# Side-chain replacements in a minibinder against the Luteococcus Rieske subunit

The target was the Rieske iron-sulfur subunit of the cytochrome bc1 complex from Luteococcus.

Target sequence: MPFEITRRQALGLGGLAAAAIATSGCGSGEPSAQLPASLVPVGGGYIMPDANFVVTQPEPGSYKAFDKHCTHAGCVVSKLEASGIVCICHSSVFSLADGSVQSGPAEKPLAGAKVRVDGDQLRVWQ

Starting binder: GPSYTAEQFDQKDFMDELYPEILAKVRKRNSGSEDRLKRAASRVTYRLFLKYRREVKRTGKKPAFRRVARKWLAQ

The two are predicted to dock like this:
Amino acid sequence: MPFEITRRQALGLGGLAAAAIATSGCGSGEPSAQLPASLVPVGGGYIMPDANFVVTQPEPGSYKAFDKHCTHAGCVVSKLEASGIVCICHSSVFSLADGSVQSGPAEKPLAGAKVRVDGDQLRVWQ
Amino acid sequence: GPSYTAEQFDQKDFMDELYPEILAKVRKRNSGSEDRLKRAASRVTYRLFLKYRREVKRTGKKPAFRRVARKWLAQ
């Protein structure tokens, strides 16, 4: 689904959700997203192209989610490796398990997000 | 590593050029924690990068990064 900041700027709106979407939670900021659990490999993850999240599965059946925006210099994390969630812009690496910095120059963890298993789907929100 | 795409290198260059200026404008226009302002600036800059990427895909040519961001920067 479209990213709200761009819609707000394109429409000149103050961030009120469109009536037809009904996705605005007052003060919640980001709408929820959903993806098939099958997209998230064990020991890896999936960077959502249409939402602000990266979703990981550090152990079988254990899903985690984080904001995909790197805390160093604004890039979006680029790929998942055995070492972690990698931002290639300046080579920061973040833990699959909790988003903590494994290797700098980033100094702060990825912002956390919530994930719930719903059948064969994952629901992700902040 | 050597498996990175040209698009991934373009993101680095795009962010290096525009993110600092966009962050400065976000700081001037908004209040909030530094972490929140940085995330907001990152989201804006990344959406502009996606606009850049779509234009490159459509035309086969790389526009100047600042041209892609011009309307947002002028606000």

Every structure and effect described here was computed, and none was confirmed by experiment.

## D35S

Per the model, D35S probably impaired recognition of the target severely. In the parent, D35 on the binder's second helix lay against target K108 and formed a salt bridge with it. Serine is shorter and uncharged, so it cannot offer a lysine the same partnership. The candidate could not be placed on the target with confidence, which suggested that this charge pair helped anchor the helix.

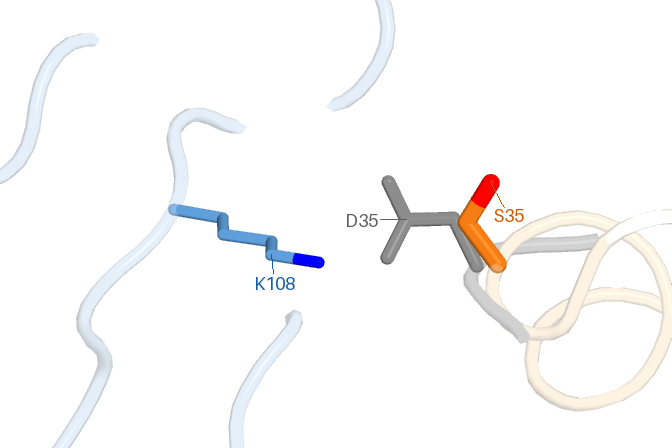
Binder replacement D35S beside target K108, with the old side chain in gray, the new one in orange and target residues in blue. Only one of the repeated predictions is pictured each time, with dashes for its possible hydrogen bonds; some don't hold up in repeat predictions, and the text doesn't count them.

## Q11L+K12M

Predicted binding strength for Q11L+K12M seemed lower than for the parent. Both positions sat on the binder's first helix, where Q11 hydrogen-bonded to the backbone of target V76 and K12 rested on target C89. Leucine has no polar group for that bond, and methionine keeps much of lysine's reach but drops its charge. No dependable complex emerged. The missing hydrogen bond was a plausible cause, although the two replacements could not be judged separately.

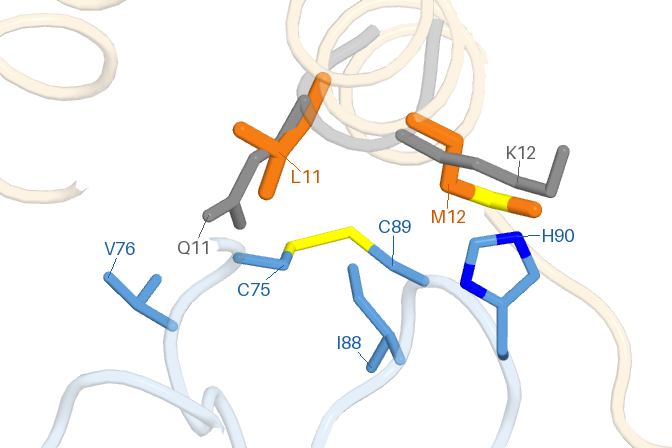
Q11L+K12M with target C75, V76, I88, C89 and H90.

## Y46W

Upon Y46W, the modelled complex formed less readily. Y46, on the binder's second helix, had leaned on target V76. Tryptophan did the same, and binder F9 even picked up a contact with target I88. The contacts therefore did not explain the decline. The larger ring may have fitted less comfortably, and it found no additional partner in return for its bulk.

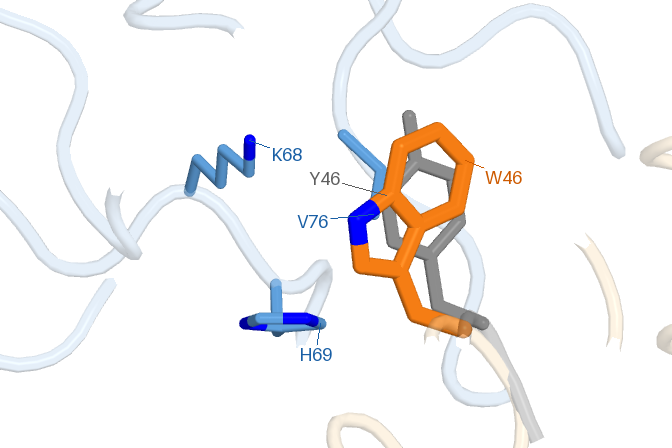
Y46W with target K68, H69 and V76.

## S42D+R43K

With S42D+R43K, the binder was predicted to hold the target far less avidly, and its position became uncertain. Both residues belonged to the second helix. S42 had fitted against target H69 and G74, hydrogen-bonding to the G74 backbone. R43 had lain against target N52 and H69, with a salt bridge to D67 and a hydrogen bond to Q126.

Aspartate would bring a negative charge into close quarters. Lysine stays positive but lacks the broad guanidinium group that lets arginine serve several partners at once. Either replacement could have done the damage.

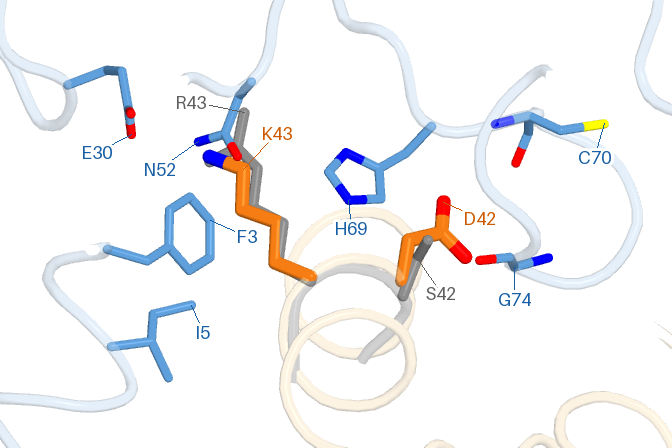
S42D+R43K laid onto the parent's pose, with target residues including N52, H69 and G74.

## Y4F

Applied to this binder, Y4F was predicted to be detrimental to binding. Y4, at the start of the first helix, had touched target I88. Without the hydroxyl, the ring reached target S78 and K79 as well, and binder F9 also met I88. However, the binder shifted and its D16 lost the hydrogen bond to target H90. Extra packing at the end of the helix apparently did not make up for a polar contact lost farther along it.

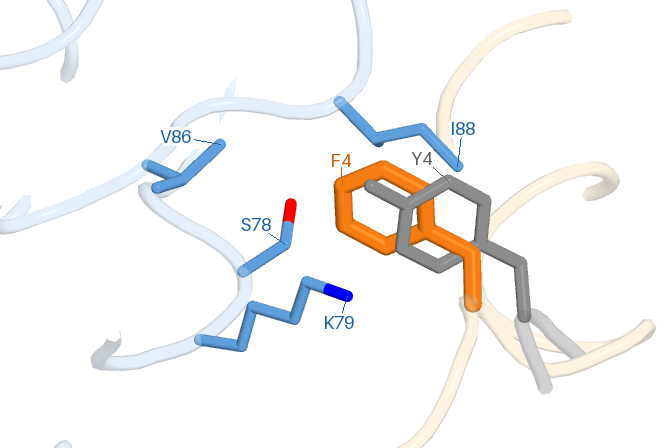
Y4F with target S78, K79, V86 and I88.

## Q8L

Within the binder, Q8L left the predicted affinity about where it was, and the parent was retained. Q8 on the first helix had rested against target I88, and leucine took over that contact while binder Y4 lost its own with I88. A hydrophobic side chain is a natural neighbor for isoleucine, but glutamine's methylene groups seemed to do the job adequately.

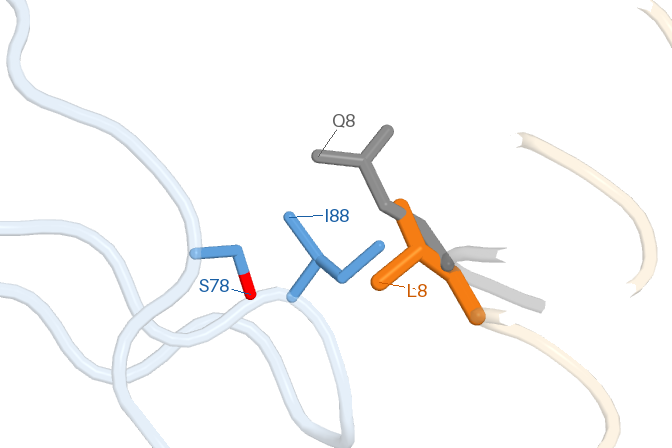
Q8L with target S78 and I88.

## Q8V+R43Q

Per the model, Q8V+R43Q probably weakened recognition of the target. Valine at binder position 8 still touched target I88. Glutamine at position 43 stayed against target H69, but it made a neutral hydrogen bond to D67 in place of the salt bridge and no longer engaged N52 or Q126. The binder also adopted a different pose. The reduced network at position 43 looked the likelier cause, though valine's poorer fit to a helix might have contributed.

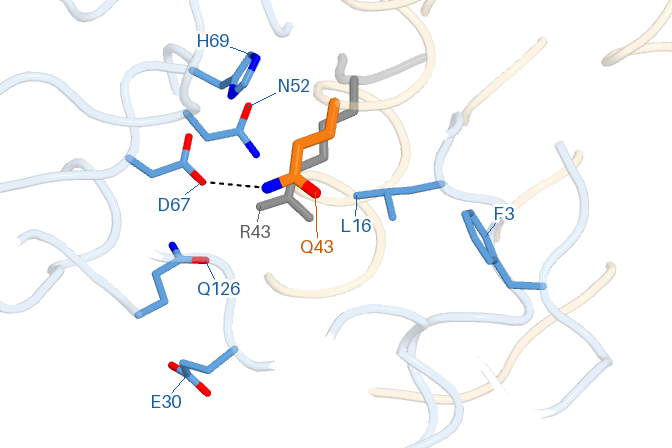
R43Q with target residues including N52, D67, H69 and Q126.

## S42L+Y46F

Computed binding strength for S42L+Y46F seemed far lower than for the parent, with no trustworthy placement on the target. These positions lay one turn apart on the binder's second helix, with S42 against target H69 and G74, and Y46 against target V76. Leucine may have been too large for a spot so near the target backbone, which would also fit the result with aspartate there. The loss of the tyrosine hydroxyl could not be ruled out as a cause.

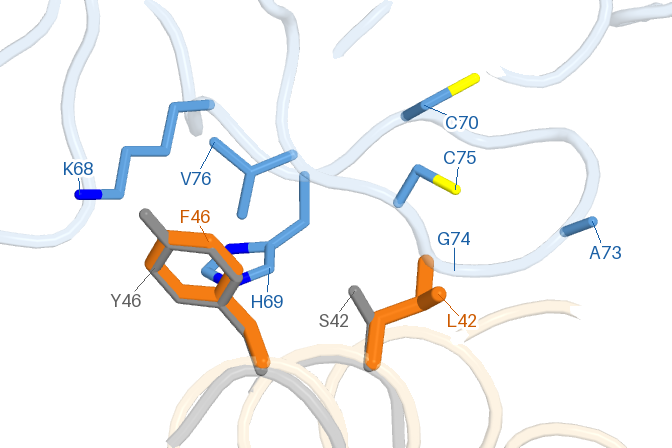
S42L+Y46F laid onto the parent's pose, with target residues including H69, G74 and V76.

## R39I

Upon R39I, the complex was predicted to form less readily. R39 on the binder's second helix had lain against target A111. Isoleucine only grazed A111 and D67, and the binder moved. Although alanine is a nonpolar partner, a short branched side chain apparently could not span the gap as well as arginine's long, flexible one.

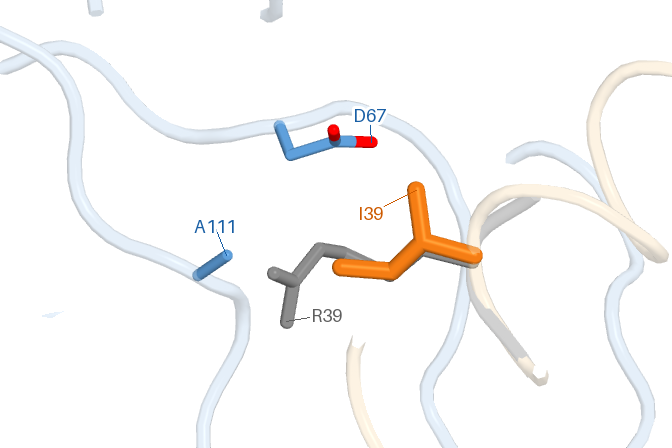
R39I with target D67 and A111.

## Y19H+R47Q

With Y19H+R47Q, the binder was predicted to grip the target much more avidly, and this candidate became the parent. Y19 on the first helix had covered target A73 and G74, whereas the smaller histidine touched only A73. Position 47 on the second helix had no lasting target contact as either arginine or glutamine.

The notable differences appeared elsewhere as the binder shifted. Binder K38 gained a hydrogen bond to the backbone of target T71, binder K12 reached target H90, and binder Y46 reached target H69. Binder S42 gave up its hydrogen bond to the target G74 backbone. A smaller ring at position 19 may have let the helices settle more favorably, but removing the charge at position 47 could also have mattered, and neither replacement was tested alone.

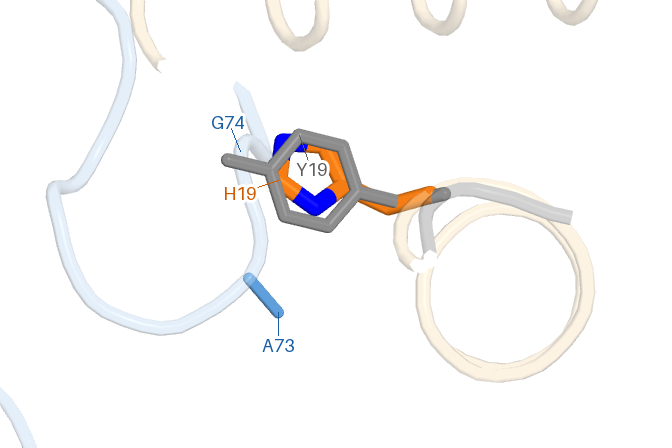
Y19H with target A73 and G74, the old binder laid onto the new pose.

## K38I

Applied to the new parent, K38I was predicted to be highly detrimental to binding. K38 on the binder's second helix had supplied the hydrogen bond to the backbone of target T71. Isoleucine has neither lysine's length nor a side-chain donor, and the candidate had no reliable docking position. As this was a single replacement, it was good evidence that the lysine mattered in this arrangement.

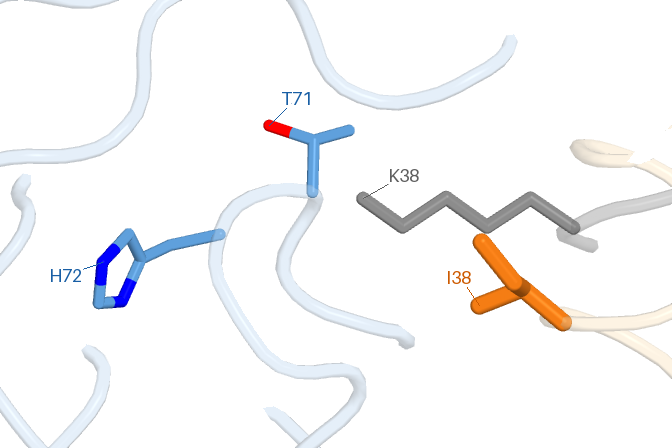
K38I with target T71 and H72.

## D16E

Within the binder, D16E sharply decreased the predicted affinity and left the binding geometry unresolved. D16 on the first helix had hydrogen-bonded to target H90. Glutamate carries the same carboxylate one methylene farther out, so charge alone was evidently insufficient. The contact probably depended on the shorter side chain holding that group at a suitable distance and angle.

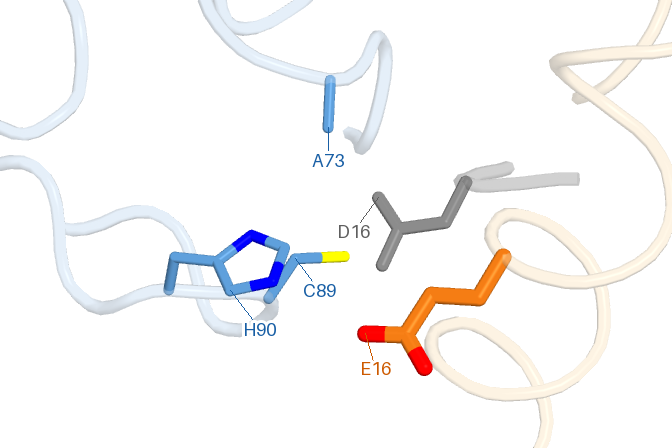
D16E with target A73, C89 and H90.

## K57R

Per the model, K57R probably left recognition of the target intact, and it was not carried forward. Position 57, far along the binder's second helix, made no persistent contact with the target before or after. Exchanging one long, positive side chain for another outside the binding surface would be expected to do little.

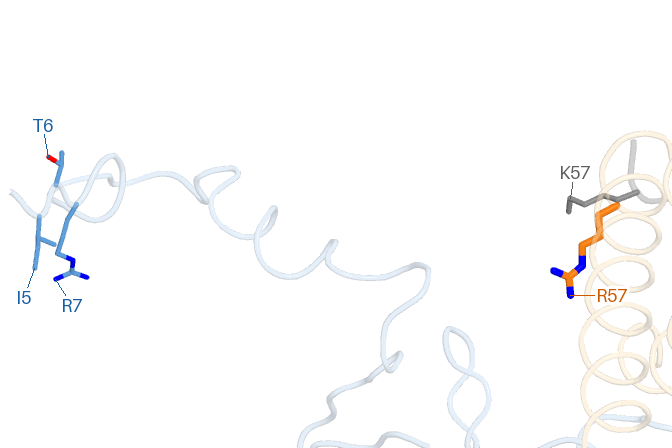
K57R with target I5, T6 and R7.

## T5Y+R43S

Predicted binding strength for T5Y+R43S seemed much lower than for the parent, and no convincing complex was obtained. T5 on the binder's first helix had no regular partner on the target, while R43 engaged target N52, D67, H69 and Q126. Serine is too short to reproduce that network and has no charge to offer D67. This agreed with the earlier candidates that replaced R43, though here too a second replacement clouded the attribution.

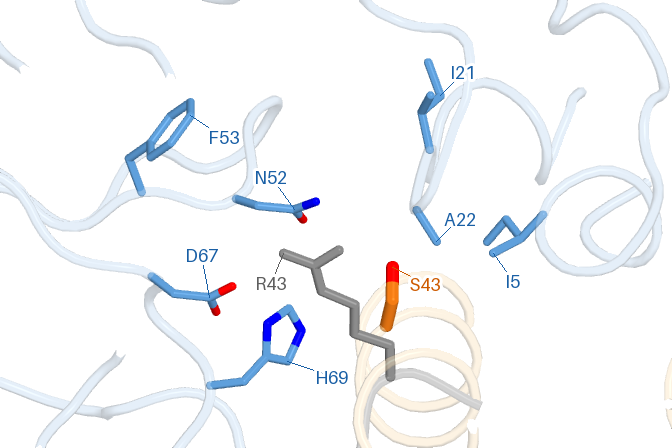
R43S with target residues including N52, D67 and H69.

## T5F+M15L

Upon T5F+M15L, the modelled complex formed far less readily, and the binder's placement was doubtful. M15 on the first helix had lain across target G74 and C75. Leucine is similarly hydrophobic, but it is shorter and branched, and may not have followed that surface as methionine did. The aromatic ring at binder position 5, where threonine had made no steady contact, remained another possible cause.

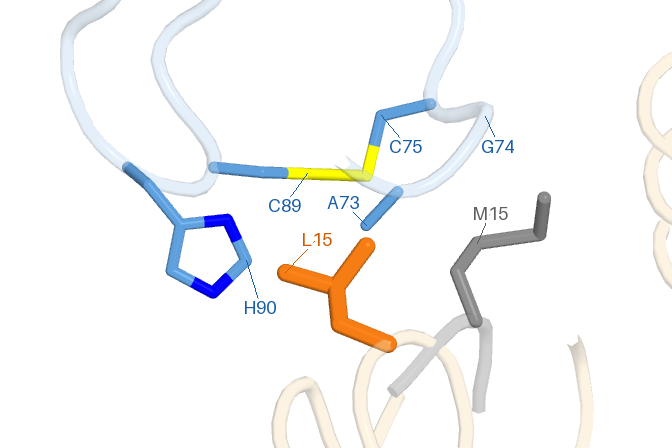
M15L laid onto the parent's pose, with target A73, G74, C75, C89 and H90.

## H19L+K38Y

With H19L+K38Y, the binder was expected to bind much less avidly, and it found no well-defined position. Binder H19 had touched target A73, and binder K38 had bonded to the backbone of target T71. Tyrosine can donate a hydrogen bond, but its rigid ring would struggle to put the donor where lysine did. Given the K38I result, losing the lysine might have been enough, so little could be concluded about leucine at position 19.

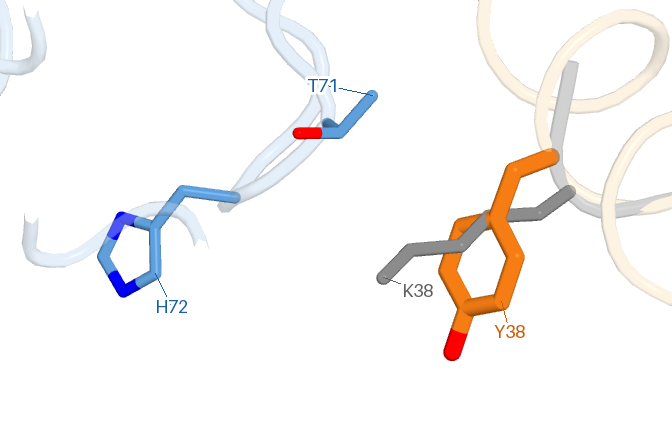
H19L+K38Y laid onto the parent's pose, with target T71 and H72.

## D16E+K38R

Applied to this binder, D16E+K38R was predicted to be strongly detrimental, again without a dependable pose. Both replacements kept their charge but lengthened a hydrogen-bonding side chain, the one facing target H90 and the one facing the target T71 backbone. D16E had already caused a large predicted loss alone. Arginine at binder position 38 did not rescue it, but its own effect remained unknown.

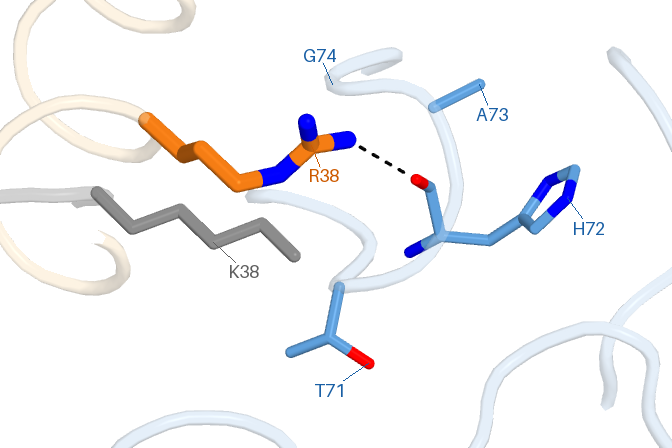
K38R with target T71, H72, A73 and G74.

## T5L

Within the binder, T5L increased the predicted affinity, and it was carried forward. Neither threonine nor leucine at this first-helix position kept a contact with the target. The binder shifted and its Y4 came away from target I88, so the contacts offered no explanation for the gain. Leucine favors helices more than threonine does and may have steadied this end of the binder.

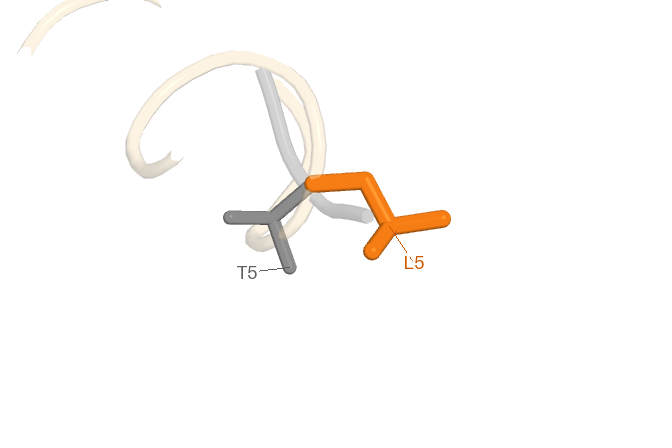
T5L with the old binder laid onto the new pose and no target residue close enough to be drawn.

## What the target wants from a binder

The best design carried T5L+Y19H+R47Q. It was predicted to bind far better than the starting binder, with a confidently modelled interface.

Final sequence: GPSYLAEQFDQKDFMDELHPEILAKVRKRNSGSEDRLKRAASRVTYQLFLKYRREVKRTGKKPAFRRVARKWLAQ

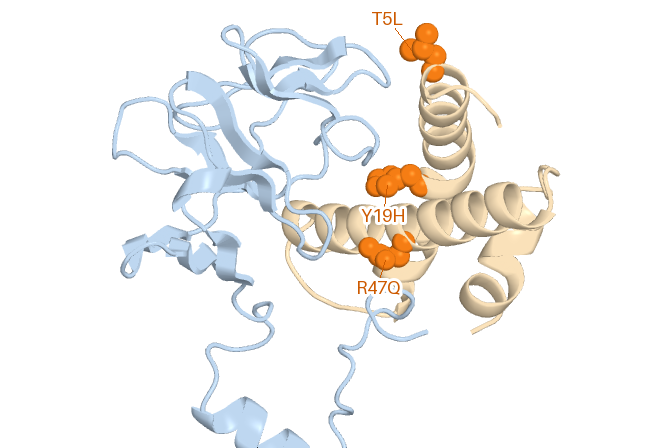
The whole final complex, with the target in pale blue, the binder in pale orange and side chains that differ from the start as orange spheres.

The predictions favored well-placed polar side chains, with the clearest evidence at three binder positions: a short carboxylate at D16 for target H90, a negative charge at D35 for target K108, and the long, flexible donor K38 for the target T71 backbone. Binder R43, spanning target N52, D67, H69 and Q126, also looked important, although it was only ever replaced alongside another residue.

Around these, the predictions favored the reach of binder R39 toward target D67 and A111, and tyrosine over tryptophan at binder position 46 against target H69 and V76. Evidence from paired replacements tentatively supported keeping a small S42 against target H69 and G74, a flexible M15 over target G74 and C75, Q11 bonded to the target V76 backbone, and K12 beside target C89 and H90. Binder H19 against target A73 was favored in combination with Q47, as was leucine at position 5, while positions 8 and 57 tolerated the single replacements tried.

The predictions argued against trading the binder's polar anchors for hydrophobic side chains, adding bulk close to the target backbone, and assuming that a replacement with the same charge would preserve a contact.